# Shaping a minibinder for a WG repeat-containing protein

The target is a WG repeat-containing protein from Alcaligenaceae, possibly a single domain of it. Its site combines strands and loops, with exposed aromatic side chains set among charged and polar groups.

Target sequence: MHVKRRVIGAILLGAALGPAQALQYWPAQEQDDAPPSYDVHGHTLAVDEQGLVYVDRQDRPVLRPFIYDNGPDFFQDGLARHVENGKMGFHDEALKVVIPARYDFAFPFRDGRAKVGMDCVQYPAGEHSSVQCKSWESIDKAGRRVEGTQSQKLSD

Starting binder, 64 residues: MSKKIYLIKILKKLLKIYKENGNKTYTESDSDDDDNYEPPPPDSKKRKKKMLKQILRKIKKLLQ

The two are predicted to dock like this:
């Protein structure tokens, strides 16, 4: 009669909703008990064991930004890069995935276009990381391939 | 694991991420086109210094 709890409550509570590993909201507040500042979409930036992460009001991971210049990527043309399973895609300011994470490397949007690559290797080149990909394409803000991605005169 | 120890661990990971990525710029290999180059923002030094200071301050506070 009294073997009531197998593991249902404890495991599900621990696994599903997480005793989320302790999060550090970012940037750190002056006071440890200060509430985080959520944006209009109910999101805030935090740090966990995997690095920078946007979280919701329940501290659930929403999206992991690409890290650029010591922080989450910048928005260009209303889109910023994110990383999922080692691939890059783009999200909007509401953290909605607009272009799924499918590229090995993505440059930021500029003038409504972004250059994206597959089968990429990065290596140091002085002050830069050079990115070499077997293929590159240009995409619009909807993630559609656009003509003339290689129209720049590299052959001169 | 103690909450403080865990937080120090993730802040040290953030330091490592920033050290490895914070000064990176990206170019397409063998390209001489400026459109294939991603420079850091104009105030990159100020942002880097601010972020590093915040991380170290928080770690120091947690160790006390």

The binder presents two helices, a short strand and connecting loops. All structures and outcomes here are computed, and none has been measured. Each variant is made from, and compared with, the best design so far, called the reference. Mutations are always in the binder.

## Variant 1

Tyr6→Arg + Tyr18→Val + Glu38→Met strengthens the modelled interaction. In the first helix, Arg6 forms a salt bridge with target Glu49, against which tyrosine only packed. Val18 gives up a hydrogen bond to the backbone of target Asn70. In the long loop, Met38 loses glutamate's salt bridge to target Arg81 but also ends its unfavorable approach to Asp73. Better charge matching may explain the gain, though no mutation is isolated. All three enter the reference.

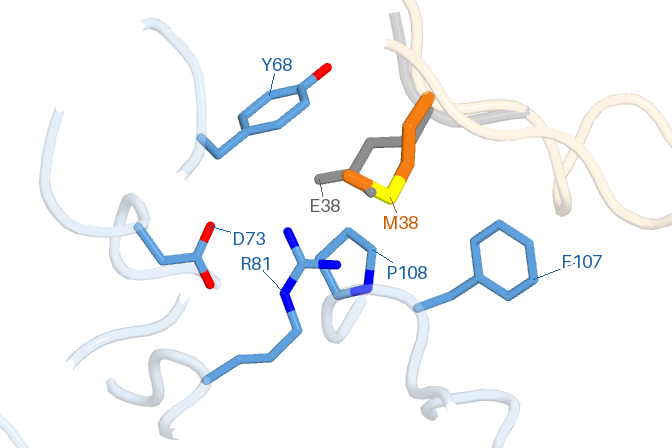
Glu38→Met near target Tyr68, Asp73, Arg81, Phe107 and Pro108, with the old side chain gray, the new one orange and target residues blue. The close-ups each come from a single predicted structure, whose polar contacts are dashed; some don't hold up in repeat predictions, and the text doesn't count them.

## Variant 2

Ile10→Leu + Tyr26→Glu + Glu28→Gln + Met38→Leu underperforms badly in silico, yielding no reliable pose. In the reference strand, Tyr26 lies against target Phe66, Tyr68 and Phe105, while Glu28 pairs with Lys115. Putting a charge among those rings while neutralizing the salt bridge is plausibly costly. The reference stands.

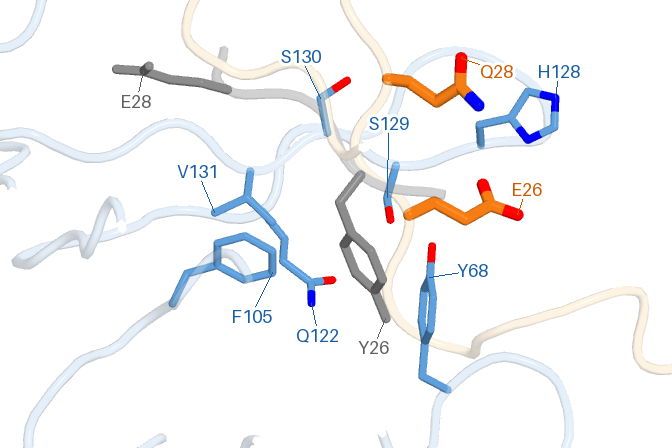
Tyr26→Glu and Glu28→Gln, with target Tyr68, Phe105 and His128 to Val131.

## Variant 3

With Ile10→Val + Glu28→Asp + Ser29→Asp, the modelled interaction becomes much weaker, and the binder cannot be placed with confidence. Valine offers less surface to target Ala22 and Val47, which Ile10 covers. Aspartate at 28 keeps the charge but may fall short of target Lys115 and Trp136. The variant is discarded.

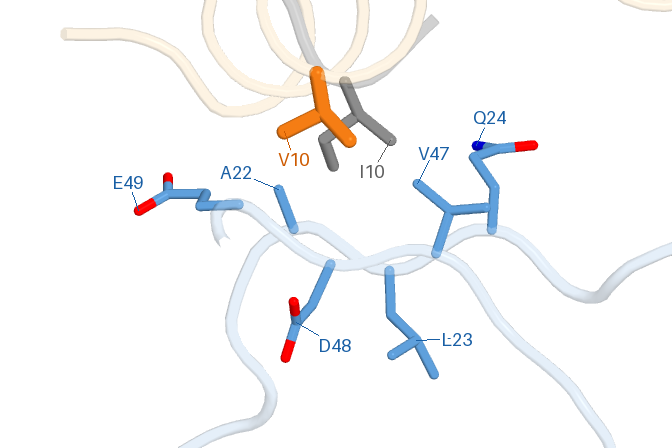
Ile10→Val beside target Ala22 to Gln24 and Val47 to Glu49.

## Variant 4

Leu7→Met + Met38→Leu + Met51→Ile + Lys61→Glu falls far below the reference in silico. Branched side chains replace flexible methionines that rest on target Pro108 (Met38) and on Trp26 and Asn70 (Met51). Lys61, in the second helix, also loses the charge that pairs with target Asp32. Without a dependable pose, these possible causes cannot be separated.

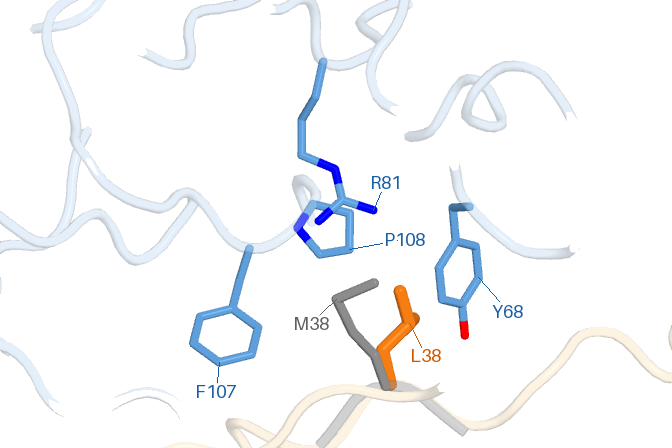
Met38→Leu with target Tyr68, Arg81, Phe107 and Pro108.

## Variant 5

Leu14→Ile + Ile17→Val + Asn36→Arg + Lys61→Glu weakens the modelled interaction sharply, leaving the pose uncertain. The first helix is reshaped where Leu14 meets target Trp26, Val47 and Leu52 and where Ile17 meets Ile67. Arg36 could face repulsion from target Lys115, and Glu61 from Asp32. None of the mutations is kept.

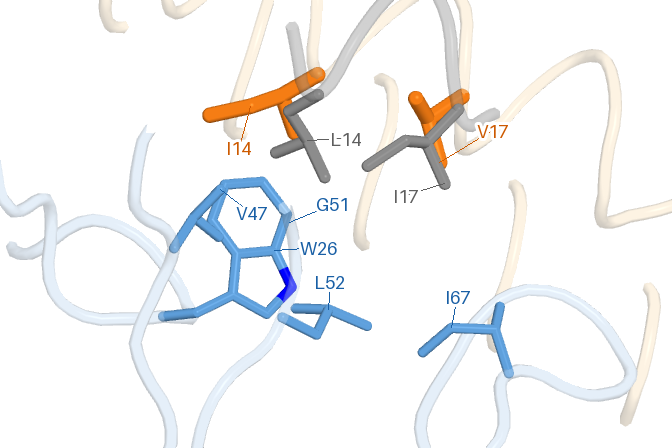
Leu14→Ile and Ile17→Val among target Trp26, Val47, Leu52 and Ile67.

## Variant 6

Leu7→Tyr + Lys24→Arg + Tyr26→Phe + Glu28→Ile also underperforms severely in silico, with no credible placement. Leu7 and Lys24 hardly reach the target in the reference, so suspicion falls on the strand. Phenylalanine preserves the ring at 26, but isoleucine at 28 can supply neither the salt bridge to target Lys115 nor the hydrogen bond to Trp136.

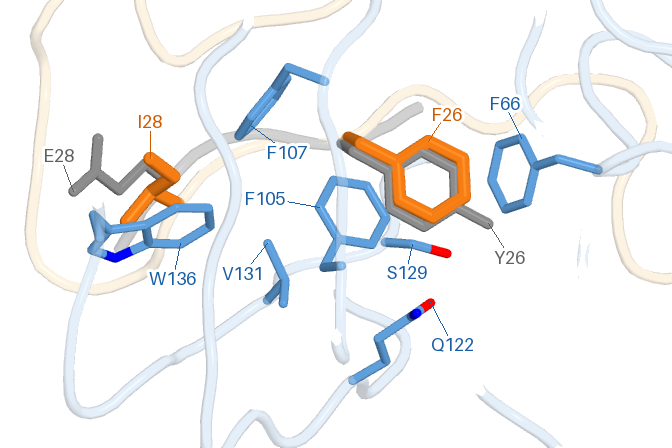
Tyr26→Phe and Glu28→Ile near target Phe66, Phe105, Phe107 and Trp136.

## Variant 7

The modelled interaction gets weaker with Arg6→Tyr + Gly22→Met + Met38→Val. Tyr6 offers target Glu49 a hydrogen bond in place of a salt bridge. The turn at 22 loses its backbone hydrogen bond to target Asn70, and Val38 makes no persistent contact. These losses may add up, and the reference is unchanged.

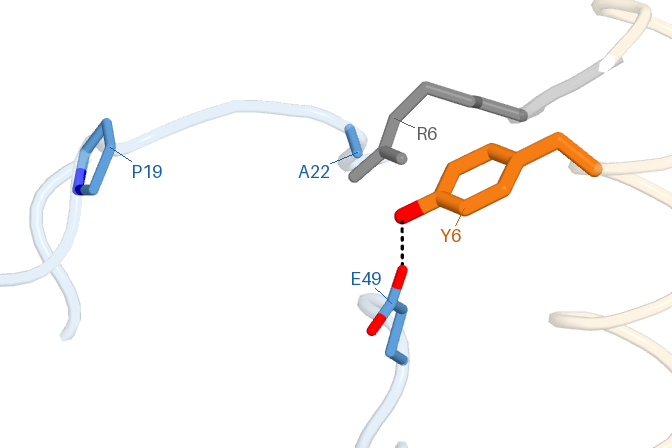
Arg6→Tyr beside target Pro19, Ala22 and Glu49.

## Variant 8

Arg6→Glu + Leu7→Tyr + Glu28→Asp + Lys61→Pro gives a far weaker modelled interaction and no trustworthy pose. The mutations threaten the salt bridges to target Glu49, Lys115 and Asp32 by charge reversal, shortening and charge removal, respectively. Proline may also disturb the second helix. The set is dropped.

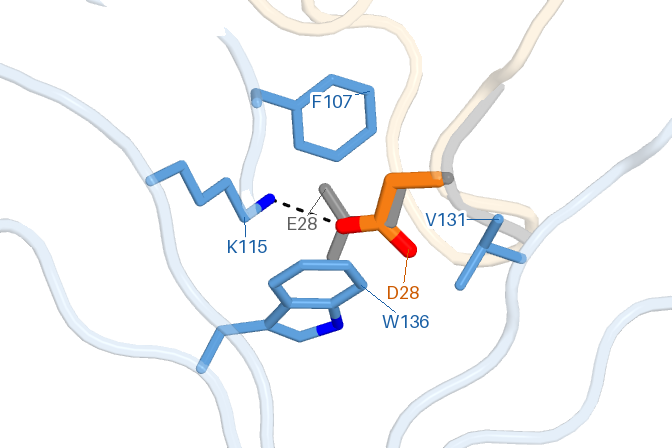
Glu28→Asp with target Phe107, Lys115, Val131 and Trp136.

## Variant 9

Leu7→Glu + Tyr26→Trp + Tyr37→Phe underperforms the reference in silico. Glu7 gains a hydrogen bond to target Gln24, and position 37 remains peripheral. The binder's new tryptophan keeps the aromatic neighbors but trades target Val131 for Gln122, while binder Thr27 loses its packing against His128. The larger ring may seat the strand less well, although the contacts give no clear explanation.

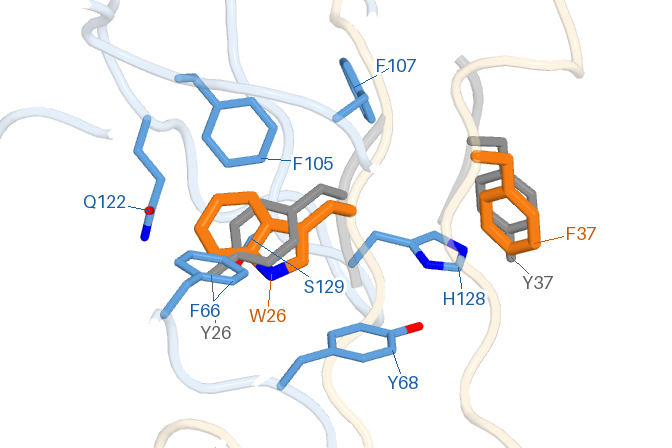
Tyr26→Trp and Tyr37→Phe near target Phe66, Tyr68, Phe105, Phe107 and His128.

## Variant 10

For Arg6→Asp + Leu14→Gln + Ser44→Arg, the modelled interaction is much weaker and no convincing pose emerges. Asp6 would confront target Glu49 with a like charge, and Gln14 would put an amide against the nonpolar Trp26, Val47 and Leu52. Arginine also replaces the small Ser44, which hydrogen-bonds to target Asp69. The reference holds.

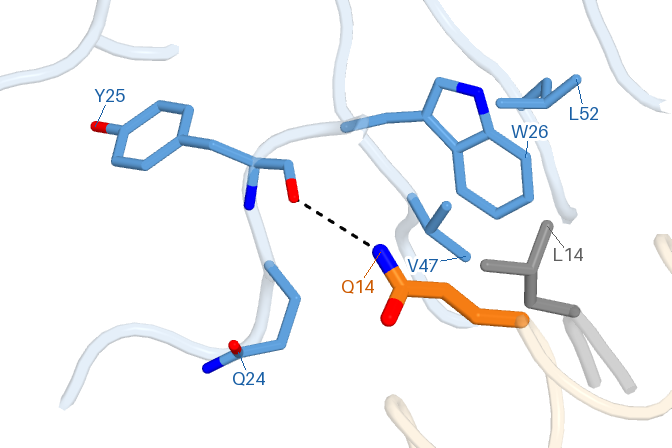
Leu14→Gln facing target Trp26, Val47 and Leu52.

## Variant 11

Leu7→Gln + Leu14→Ala + Gly22→Ser + Thr27→Tyr outperforms the reference in silico. Gln7 hydrogen-bonds to the backbone of target Leu23, and Ser22 bonds to Asn70. Tyr27 preserves the strand's backbone pairing with target Ser129 and Val131 while packing against Ser129 and Ser130 instead of His128.

Ala14 retains only target Trp26 as a partner, yet neighboring Ile10 and Leu11 now reach Gln24. The smaller residue may let the helix settle differently, but credit belongs to the set, which becomes the reference.

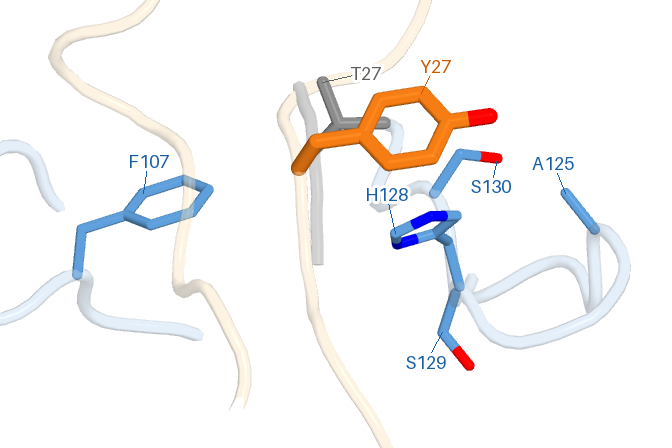
Thr27→Tyr alongside target Ala125, His128, Ser129 and Ser130.

## Variant 12

Met38→Val alone weakens the modelled interaction. In the current reference, methionine spans target Phe66, Tyr68, Arg81, Phe107 and Pro108. Valine keeps only the Pro108 packing and makes a backbone hydrogen bond to Tyr68. With the loop in this arrangement it appears too short, so Met38 stays.

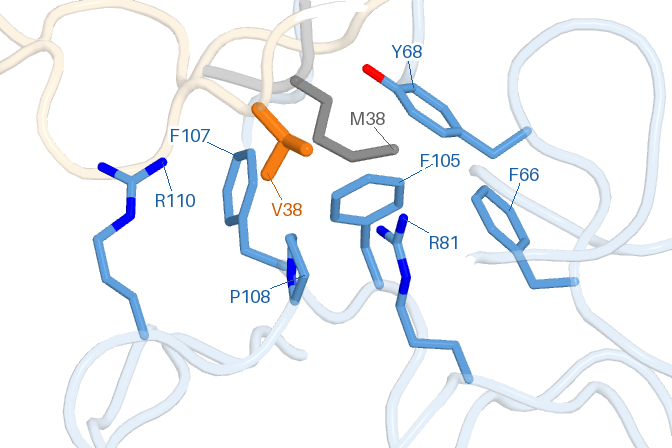
Met38→Val with target Phe66, Tyr68, Arg81, Phe107 and Pro108.

## Variant 13

Gln7→Arg + Asn23→Arg + Tyr26→His + Met38→Arg underperforms by a wide margin in silico. The pose shifts: His26 leaves the target's aromatic patch and takes over the pairing with Ser129 and Val131, suggesting that the strand has slipped. Arg7 and Arg23 lose their predecessors' hydrogen bonds, and Arg38 approaches the like charge of target Arg110. Nothing is carried forward.

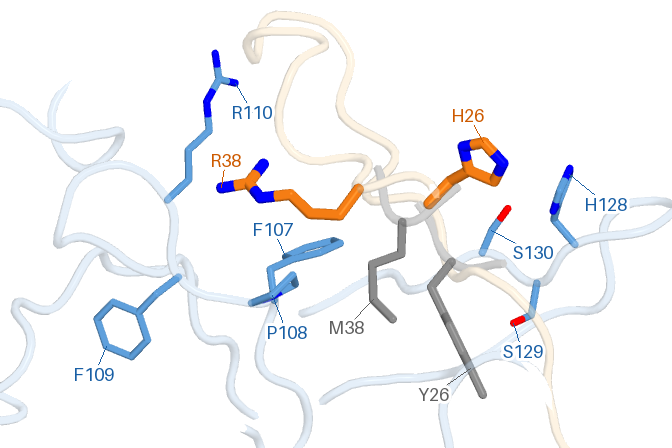
Met38→Arg and Tyr26→His near target Pro108, Arg110, His128 and Ser129.

## Variant 14

With Asn23→Gly, the modelled interaction gets stronger. This turn residue loses a hydrogen bond to target Glu127 but keeps its backbone bond to Asp69, and binder Ser29 gains a bond to target Ser130. Glycine tolerates unusual backbone angles and may ease the turn into the strand. Gly23 joins the reference.

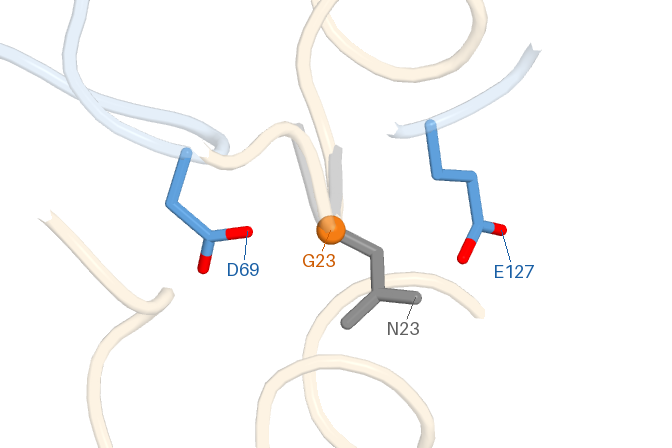
Asn23→Gly with target Asp69 and Glu127.

## Variant 15

Asp35→Glu leaves the modelled interaction essentially unchanged. The loop's salt bridge with target Arg110 gives way to a backbone hydrogen bond, suggesting that this charge pair contributes little. The reference retains Asp35.

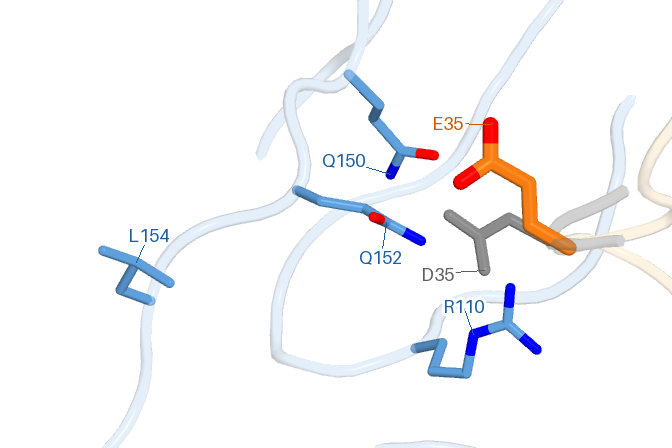
Asp35→Glu near target Arg110, Gln150, Gln152 and Leu154.

## Variant 16

Asp35→Glu + Met38→Val + Pro40→Ile outperforms the reference in silico. Glu35 only grazes target Arg110, but Ile40 packs against Tyr68 and Asp69, which proline scarcely reached. Val38 keeps target Tyr68 and Pro108 and exchanges Arg81 and Phe107 for Phe74 and Gln76.

Alone, Glu35 is neutral, and Val38 is harmful in an earlier reference. Replacing the rigid proline may therefore let the loop adopt a position that suits valine, though Ile40 is not tested separately. All three are adopted.

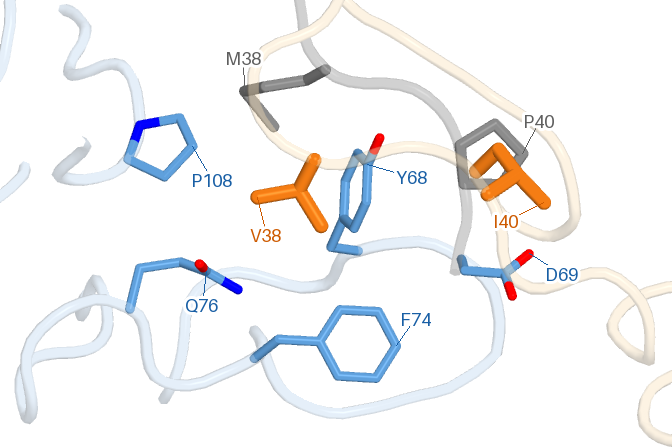
Met38→Val and Pro40→Ile with target Tyr68, Asp69, Phe74, Gln76 and Pro108, the old binder laid onto the new pose.

## Variant 17

Ile17→Met + Glu28→Val + Met51→Ile produces a weaker modelled interaction. Met17 and Ile51 largely preserve their packing around target Trp26. Val28 still touches target Phe107 and Trp136 but loses both the Lys115 salt bridge and the Trp136 hydrogen bond, the likeliest reason for the decline. The reference is retained.

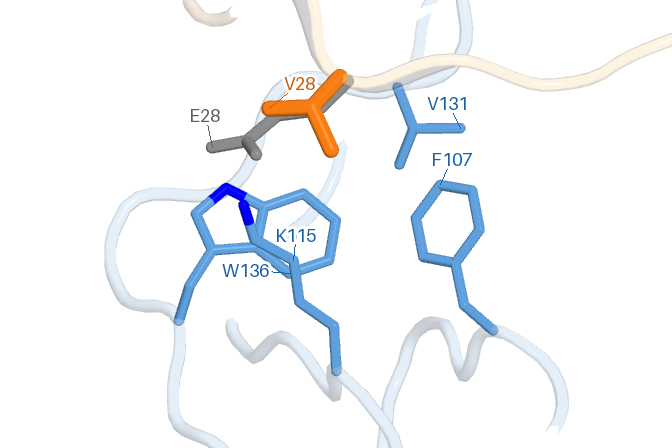
Glu28→Val among target Phe107, Lys115, Val131 and Trp136.

## Variant 18

Met51→Gln performs on a par with the reference in silico. In the second helix, glutamine gives up packing against target Trp26 and gains a hydrogen bond to the Asn70 backbone. The exchange seems roughly even, and Met51 remains.

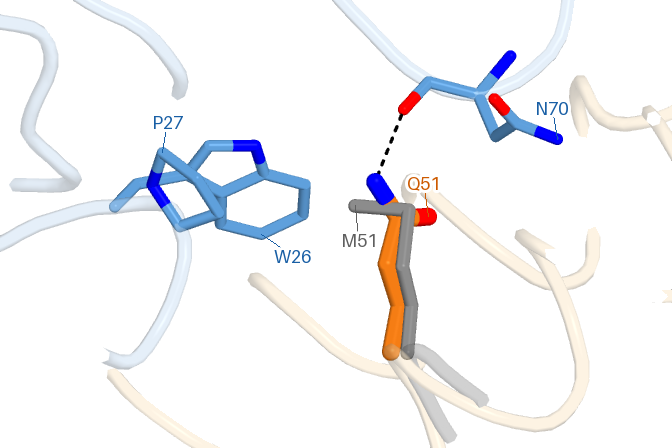
Met51→Gln near target Trp26, Pro27 and Asn70.

## Variant 19

Arg47→Gln makes no appreciable difference to the modelled interaction. The shorter side chain loses its hydrogen bond and packing with target Asn70, so these contacts appear dispensable. The reference keeps Arg47.

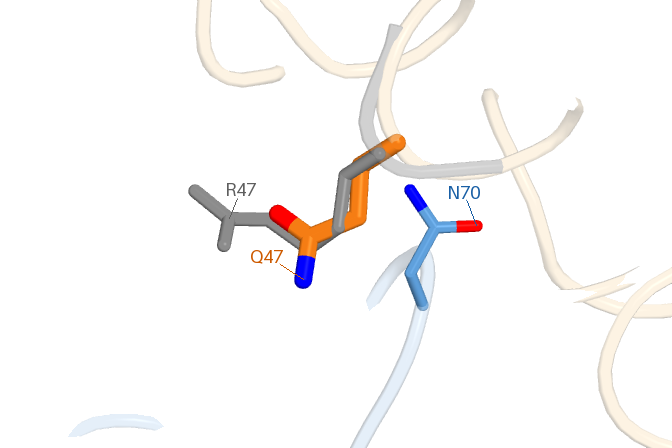
Arg47→Gln beside target Asn70.

## The resulting design

Variant 16 is the best overall. It far outperforms the starting binder in silico, and its interface is predicted with confidence.

Final binder: MSKKIRQIKILKKALKIVKENSGKTYYESDSDDDENYVPIPPDSKKRKKKMLKQILRKIKKLLQ

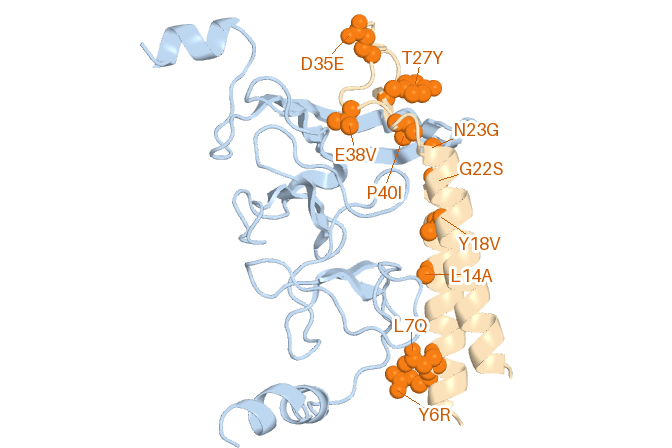
The whole final complex, with the target pale blue, the binder pale orange and side chains that differ from the start as orange spheres.

## What this target wants from a binder

The predictions favor a strand at binder positions 25 to 29 that pairs with the target backbone from Glu127 to Val131. Tyr26 covers the target's aromatic patch, and Glu28 supplies both reach and charge for Lys115 and Trp136. Every variant replacing either residue underperforms in silico, though always with other mutations present. The turn leading into the strand favors glycine at 23, the only improvement traced to a single mutation.

In the first helix, the favored pattern is a positive Arg6 opposite target Glu49, a polar Gln7 beside Gln24, and nonpolar Ile10, Ala14 and Ile17 over the surface around Trp26, Val47 and Ile67. The long loop favors hydrophobic side chains near target Tyr68 and Pro108: methionine at 38 with Pro40, or preferably valine with Ile40. Binder positions 35, 47 and 51 each tolerate the polar substitution tested alone.

The predictions argue against acidic residues at 6, charge at 26 or 38, a polar residue at 14, and a shortened or uncharged side chain at 28. Because most of this evidence comes from combined mutations, each preference is most dependable alongside the neighbors with which it was modelled.